Mutating a nanobody against a YCII-related domain-containing protein

The surface this nanobody covers on its target, a YCII-related domain-containing protein, is mostly loop, with a stretch of helix alongside. The helix presents two glutamates and a leucine. The loop leading into it offers a lysine, another leucine and exposed backbone, and a second loop carries a threonine just past a proline in a strand.

The target sequence: MRSFLVLLGNKQTGSLREDLLEQHVQHLEAMSRLGCLRLCGPFTDGDGAVMVFSGRSAEEVEDWVMQDPFIKERYYASYDIKEFTEANESNRWLMGEPEA

The starting nanobody: DVQLVESGGGSVQAGGSLRLSCAASGKTSRLAVMGWFRQAPGKEREGVAAGSRRTGRTYYADSVKGRFTVSLDNAENTVYLQMNSLKPEDTALYYCAATLQEISPDIKAEDFGYWGQGTQVTVSS

Here is the predicted structure of the unmutated complex.
């Protein structure tokens, strides 16, 4: 599984409607149940959000982004997707296994 | 469904203090920001102060910085506005407002979806 950063931006003017928020949360729950969504949240400056997906391709992740009610209703008018390689303790911050 | 009820308005001499309260009821757990707007006769409604329930960040209009303090009691779903060193130009109808989203520091009314009925603040010289 490959890692993808998604940045949502260009928030629509006006208040977030409760029904749109509920639809968005349903989408998040579905992505989470499938093991596809690792984290997400809105930026604290009131415009934009971050999502981190595990997927098989950029195209698959883009399909998920395009199905997000926030994108379909243009609550966020733009998104950007960038693949990355996760560094963490389990892979020694990408140092690999010690040599034998 | 959210209802907002303001209290604490009234009349005071310039230099005095007032404390406004606003209690939210209904589906309050999803509210992200609560705050205060005001509207003087013949003027547009303007943002006064707001606080994020998620982060604790507070925002103020330049005209009230240092004189007004917004605070949140998340357990009681209540926002307060402590207004000190009041001036005649602070005279306005003060509205409590709330929204489901984070906001920018300039406190735009268009970002708020829930509104109280307002409480009058009158500051005499």
């Amino acid at each position: 599984m490959r890692s993808f950063l998604v940045l949502l931006g260009n928030k629509q003017t006006g208040s977030l409607r409760e029904d749109l928020l509920e639809q968005h949360v349903q989408h998040l729950e579905a992505m989470s149940r499938l093991g596809c969504l690792r984290l997400c949240g809105p930026f604290t400056d009131g415009d934009g959000a971050v999502m981190v997906f595990s997927g098989r391709s950029a195209e698959e992740v883009e399909d998920w982004v395009m199905q997000d009610p926030f994108i379909k209703e243009r609550y966020y008018a733009s998104y950007d997707i960038k693949e990355f390689t996760e560094a963490n303790e389990s892979n020694r911050w990408l140092m690999g296994e010690p040599e034998a | 469904d959210v209802q907002l009820v303001e209290s604490g308005g009234g009349s005071v001499q310039a230099g005095g203090s007032l404390r406004l309260s606003c209690a939210a009821s209904g589906k309050t757990s999803r509210l992200a920001v609560m705050g205060w707007f005001r509207q003087a006769p013949g003027k547009e409604r303007e943002g006064v102060a707001a606080g994020s329930r998620r982060t604790g960040r507070t925002y103020y209009a330049d005209s009230v910085k240092g004189r007004f303090t917004v605070s949140l009691d998340n357990a009681e779903n209540t926002v307060y506005l402590q207004m000190n060193s009041l001036k005649p130009e602070d005279t306005a109808l003060y509205y409590c407002a709330a929204t489901l989203q984070e906001i920018s520091p300039d406190i735009k009314a268009e970002d708020f979806g829930y509104w109280g009925q307002g409480t009058q603040v009158t500051v005499s010289s």

All structures and binding changes here are computed predictions, not laboratory measurements. Numbering runs sequentially along each chain and follows no antibody scheme.

At the start, the nanobody's CDR1 faces the target's E18 and E22, its CDR2 meets target T44, and its CDR3 spans the helix and both loops. Every mutation is in the nanobody, and each trial is made on and compared with the incumbent, the best design so far.

Trial 1 combines K27I, F112N and G113H. K27 in CDR1 forms a salt bridge with target E18, while F112 and G113 in CDR3 only graze target S15. Predicted affinity is greatly reduced, and the variant has no reliable placement on the target. Isoleucine cannot keep the salt bridge, but either CDR3 mutation could also be responsible.

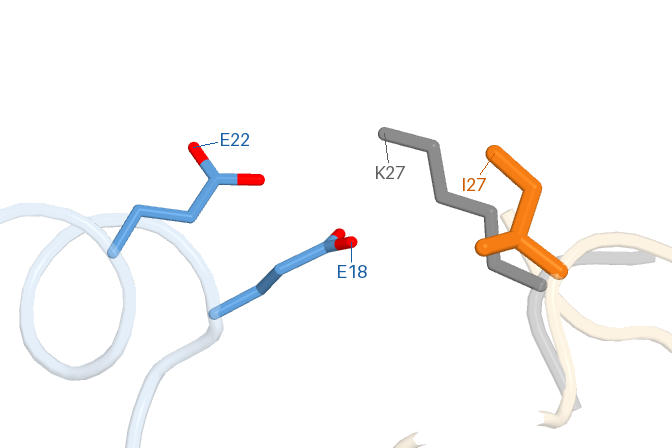
K27I overlaid on the starting pose near target E18 and E22, with the old side chain gray, the new one orange and target residues blue. In every panel, a dashed line is a polar contact in that particular model; some don't hold up in repeat predictions, and the text doesn't count them.

Trial 2 makes E102G, at a CDR3 residue that rests against target T44. According to the model, this sharply decreases binding. No convincing pose emerges. Glycine gives up the side-chain packing and may also loosen the loop.

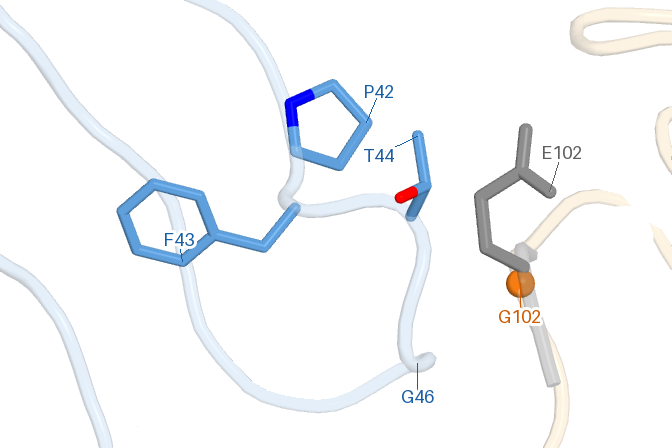
E102G overlaid on the starting pose, with target P42, F43, T44 and G46.

Trial 3 is E110D in CDR3, where the backbone of E110 hydrogen-bonds to that of target S15. If tested, it should come out about level with the incumbent, which stays. Aspartate keeps the same bond, presumably because a main-chain interaction cares little about one methylene in the side chain.

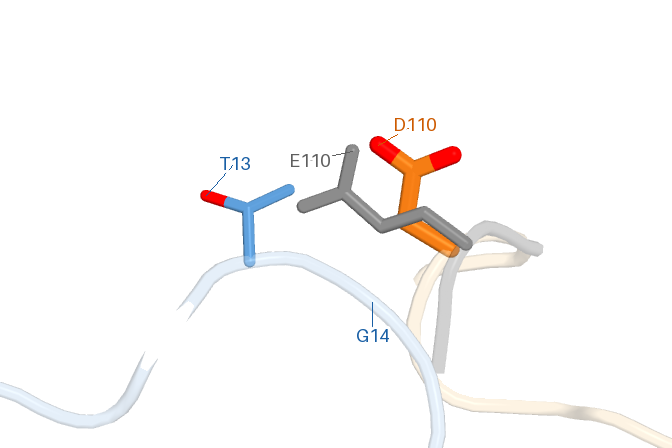
E110D beside target T13 and G14.

Trial 4 makes T55R in CDR2, where the threonine just brushes target T44. The modeled complex is strongly destabilized. With the binding mode now uncertain, I can only suggest that a long, charged side chain is hard to accommodate here.

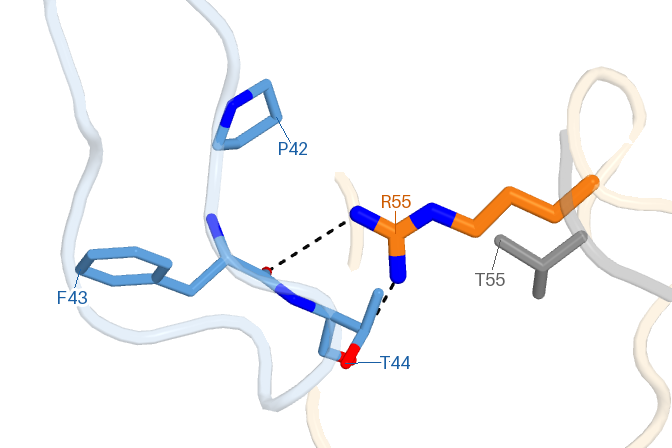
T55R with target P42, F43 and T44.

Trial 5 pairs K27A with R57Y. K27 makes its salt bridge to target E18, and R57 in CDR2 lies against target T44 and hydrogen-bonds to it. The prediction places the pair far below the incumbent, with no dependable pose. Polar contacts on two sides of the site are at stake, and their contributions cannot be separated.

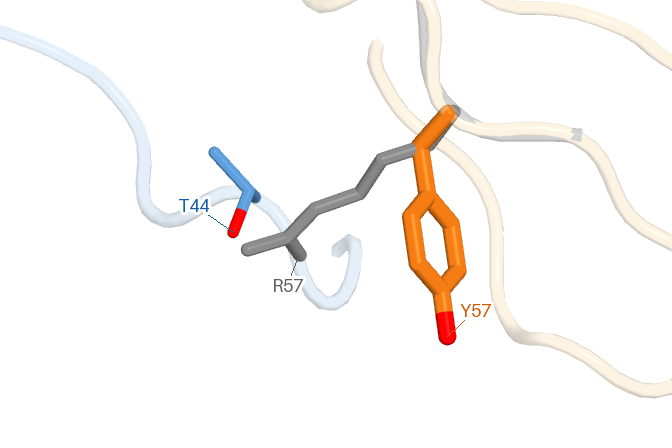
R57Y overlaid on the starting pose beside target T44.

Trial 6 combines K27Y, again at the salt bridge to target E18, with Q101I. Q101 in CDR3 nestles against target S15 and L16 and hydrogen-bonds to the L16 backbone and to Y75. Together they badly hurt predicted binding, and the nanobody finds no settled position. Isoleucine has no amide to make those bonds, a plausible cause, though K27Y may share the blame.

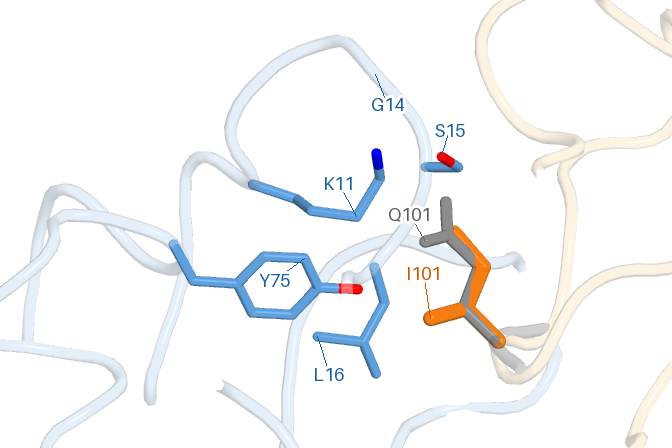
Q101I overlaid on the starting pose, among target K11, G14, S15, L16 and Y75.

Trial 7 is R30Y in CDR1. The arginine leans on target E18 and forms salt bridges with both E18 and E22. Predicted affinity improves, and this becomes the incumbent. Y30 lies against both glutamates and hydrogen-bonds to E22, while the nanobody's K27 gains packing against E18. An acidic patch need not be met with charge at every position: the ring probably covers the glutamates' aliphatic stems while its hydroxyl engages a carboxylate.

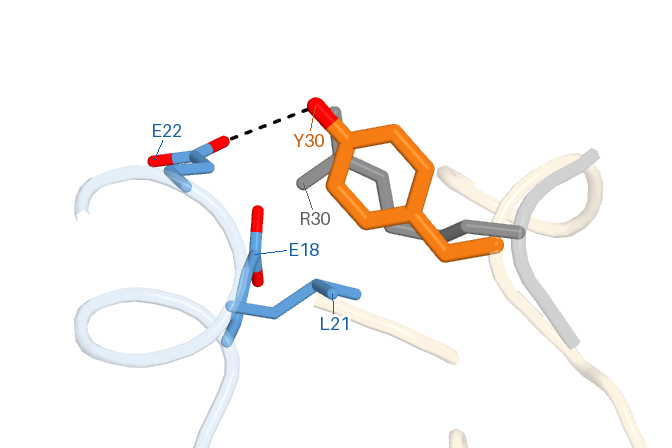
R30Y with target E18, L21 and E22.

Trial 8 makes L31I and L100F. L31 in CDR1 has no persistent contact with the target, whereas L100 in CDR3 sits on target L16, E18 and L21. According to the model, the pair increases binding, and both are carried forward. F100 touches the same three residues, and I31 still makes no lasting contact. A larger ring may cover the two leucines more fully, although an indirect effect of I31 cannot be excluded.

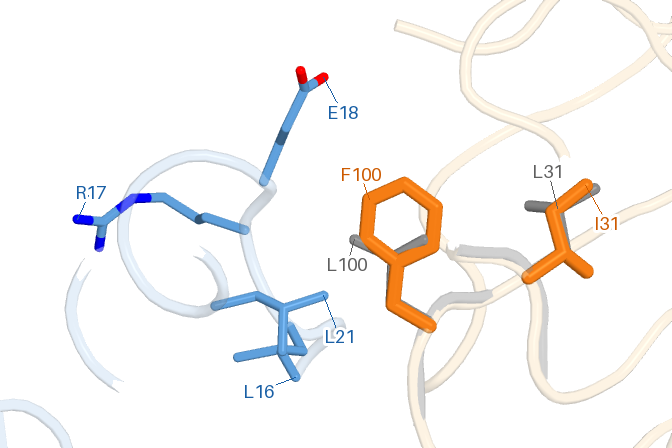
L100F and L31I, with target L16, R17, E18 and L21.

Trial 9 combines T55Y and G113L, at residues that lightly touch target T44 and S15, respectively. This variant should come out far behind the incumbent. Yet Y55 now packs against T44, L113 against S15, and the nanobody's Y114 gains a hydrogen bond to target E18. Meanwhile F100 loses target L16, so the added bulk may shift the nanobody off its hydrophobic seat, trading a central contact for peripheral ones.

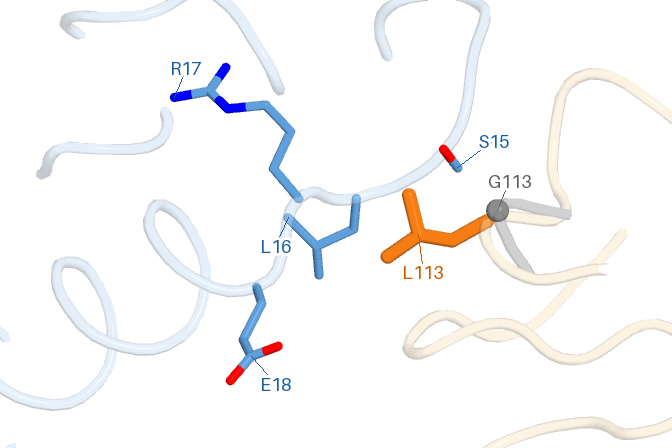
G113L beside target S15, L16, R17 and E18.

Trial 10 makes E102F and D111E in CDR3. E102 rests on target T44, and D111 forms a salt bridge with target K11. The modeled complex is about as stable as before, so neither mutation is kept. F102 covers target P42 and T44 and makes a backbone hydrogen bond to K11, E111 retains the salt bridge, and R57 packs against T44 again. Q101, however, loses its bond to the target's L16 backbone, and the gains and loss may cancel.

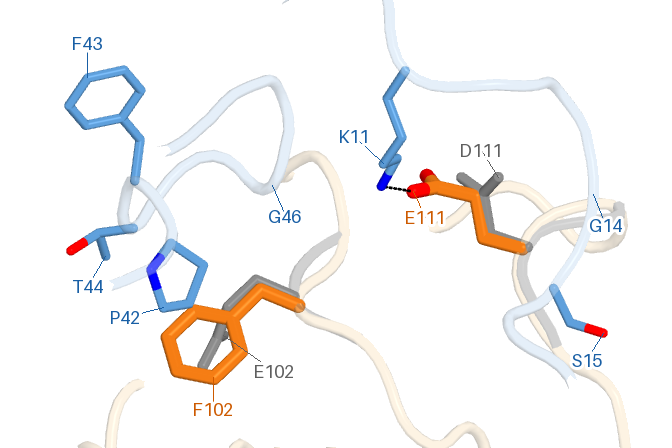
E102F and D111E, with target residues including K11, P42 and T44.

Trial 11 brings together R57I, F100V and F112T. In the incumbent, R57 and F112 only skim target T44 and S15, while F100 sits on L16, E18 and L21. The prediction puts this variant far below the incumbent and gives it no trustworthy pose. I suspect valine is too short to reach across the leucines, but it is not tested alone.

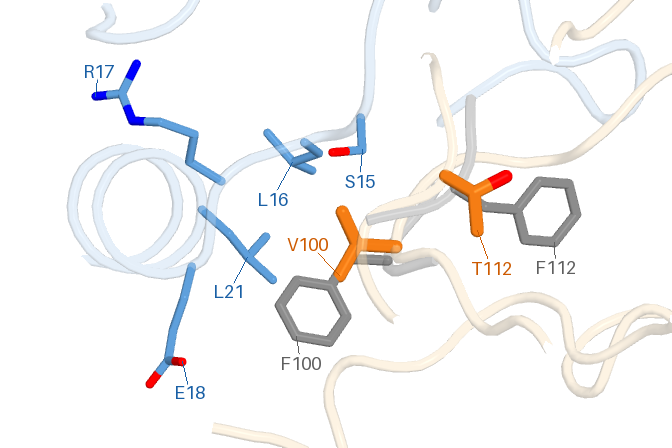
F100V and F112T overlaid on the incumbent's pose, with target S15, L16, R17, E18 and L21.

Trial 12 combines S52N and R57L in CDR2 with E102F. S52 has no regular target contact, R57 grazes target T44, and E102 packs against it. The set helps predicted binding and becomes the incumbent. N52 and L57 engage the target no more than their predecessors, while F102 extends over both P42 and T44. An aromatic ring suits a proline ring and a threonine methyl, but E102F brought no net gain alongside D111E, so its value may depend on context, or the CDR2 mutations may help indirectly.

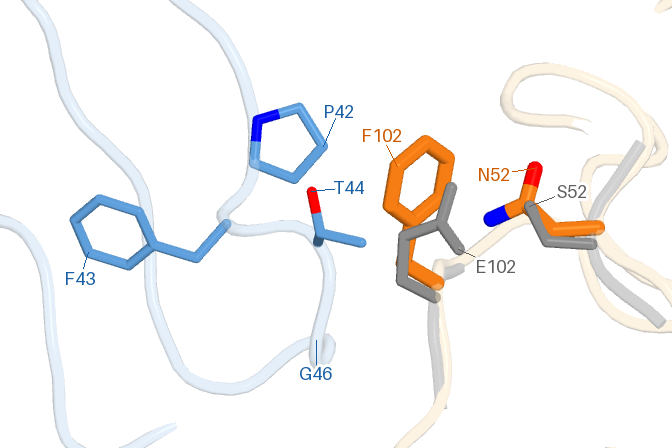
E102F and S52N, with target P42, F43, T44 and G46.

Trial 13 is Y30I. The tyrosine now lies across target E18, L21 and E22 and hydrogen-bonds to E22. Predicted affinity is reduced. I30 reaches only E18, F100 loses target L21, and Q101 loses its bond to the L16 backbone. Hydrophobicity alone seems insufficient here, and tyrosine's reach and hydroxyl may also help seat CDR3.

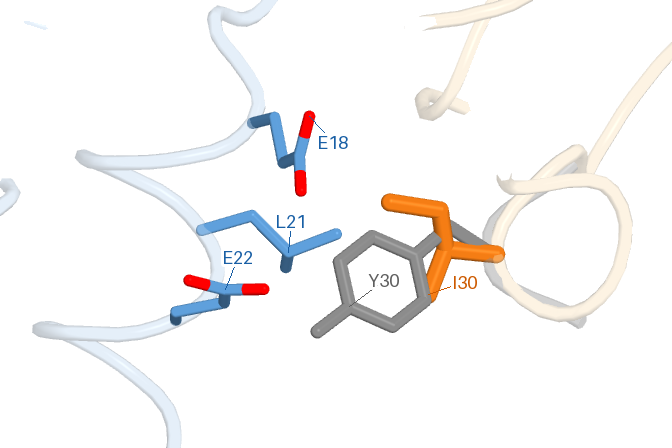
Y30I with target E18, L21 and E22.

Trial 14 makes Y30K, F102S and S104M. Y30 covers the target helix, F102 covers P42 and T44, and S104 in CDR3 shares a main-chain hydrogen bond with target D45. According to the model, binding decreases steeply, and no clear pose remains. Removing two aromatic contacts at once is a likely cause, though the methionine may contribute. A positive charge at position 30 does not rescue the combination.

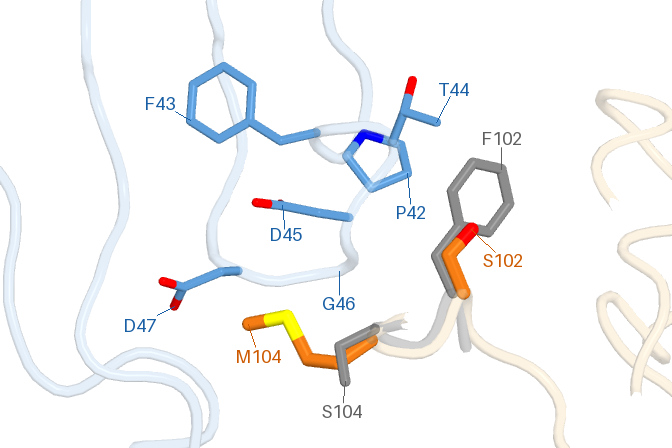
F102S and S104M overlaid on the incumbent's pose, with target P42 through D47.

Trial 15 pairs Y59R in CDR2 with Y114I in CDR3. These tyrosines make only glancing contact with target T44 and E18, respectively. If tested, the variant should fall behind the incumbent. R59 gains a hydrogen bond to the T44 backbone, but I114 has no consistent contact, S104 loses its bond to target D45, and E110 no longer packs against target T13. The new bond apparently does not make up for a disturbed CDR3.

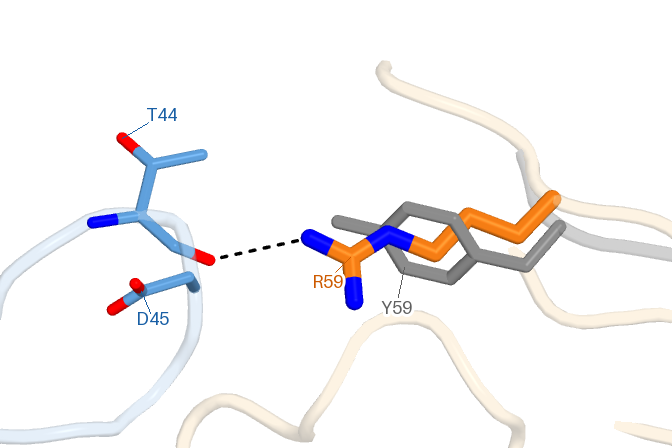
Y59R beside target T44 and D45.

Trial 16 combines Y30I with L57Y, replacing the tyrosine on the target helix and a leucine that just reaches target T44. The modeled complex is destabilized. Y57 does pack against T44, but I30 again holds only E18. F100 loses target L16, Q101 loses its bond to that residue's backbone, and the nanobody's D1 loses a backbone hydrogen bond to E18. Since Y30I was unfavorable alone, it is the likelier cause.

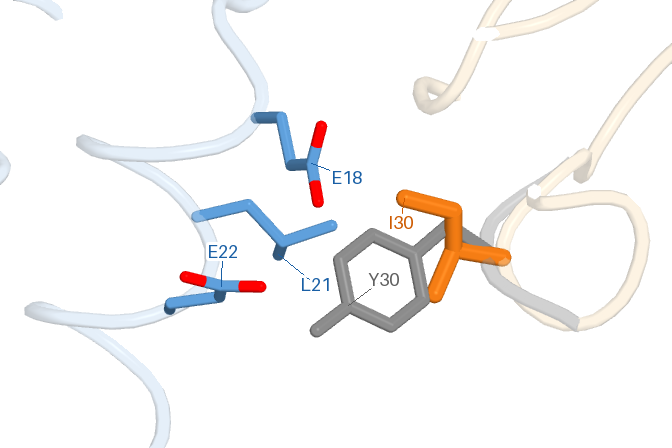
Y30I in the double mutant, with target E18, L21 and E22.

Trial 17 makes E110V, F112H and Y114A. E110 lies against target T13 and keeps its main-chain bond to S15, while F112 and Y114 brush S15 and E18. The mutations severely hurt predicted binding and leave the pose unresolved. The two aromatics may support the shape of CDR3 despite their slight target contacts, or valine may distort the backbone at 110.

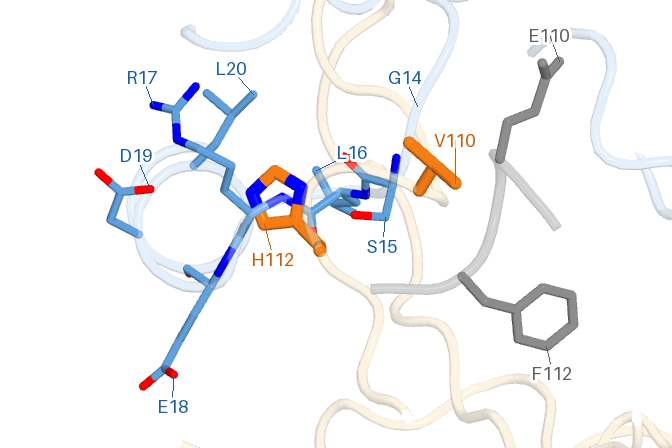
E110V and F112H overlaid on the incumbent's pose, with target G14 through L20.

The best design overall is that of trial 12, carrying R30Y, L31I, S52N, R57L, L100F and E102F. It is predicted to bind far better than the starting nanobody, and its interface is modeled with confidence.

Its sequence: DVQLVESGGGSVQAGGSLRLSCAASGKTSYIAVMGWFRQAPGKEREGVAAGNRRTGLTYYADSVKGRFTVSLDNAENTVYLQMNSLKPEDTALYYCAATFQFISPDIKAEDFGYWGQGTQVTVSS

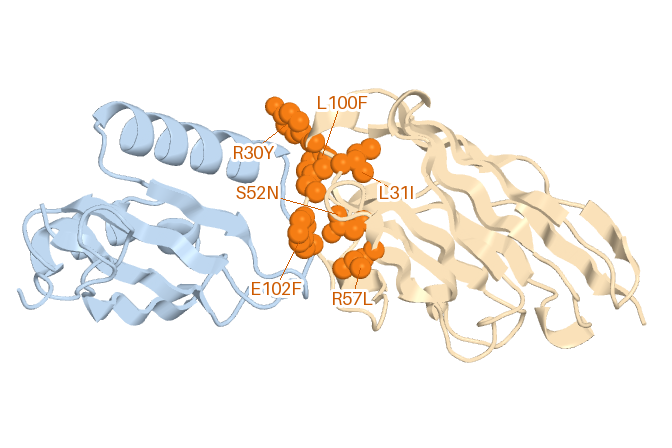
The whole final complex, with the target pale blue, the nanobody pale orange and side chains that differ from the start as orange spheres.

For this target, the predictions favor aromatic packing around a preserved set of polar contacts. On the nanobody, that means tyrosine at 30 to cover target E18, L21 and E22 and hydrogen-bond to E22, a large hydrophobic side chain such as phenylalanine at 100 over L16 and L21, and a side chain at 102 substantial enough to rest on T44, with phenylalanine also reaching P42. The case for Y30 is the cleanest, since both phenylalanines arrived with other mutations.

The polar contacts to keep are K27 against the target's two glutamates, the Q101 side chain bonding to the target's G14 and L16 backbone and to Y75, and an acid at 111 facing target K11. Positions 104 and 110 pair with target D45 and S15 through the main chain, and 110 accepts either aspartate or glutamate.

The predictions argue against isoleucine at 30, glycine at 102 and bulky residues at 55. Every variant that replaced K27, Q101, F112, G113 or Y114, or put valine at 100, also fared worse, though always with other mutations present. They also give little reason to chase new contacts at the rim if those come at the expense of the ones CDR3 already makes.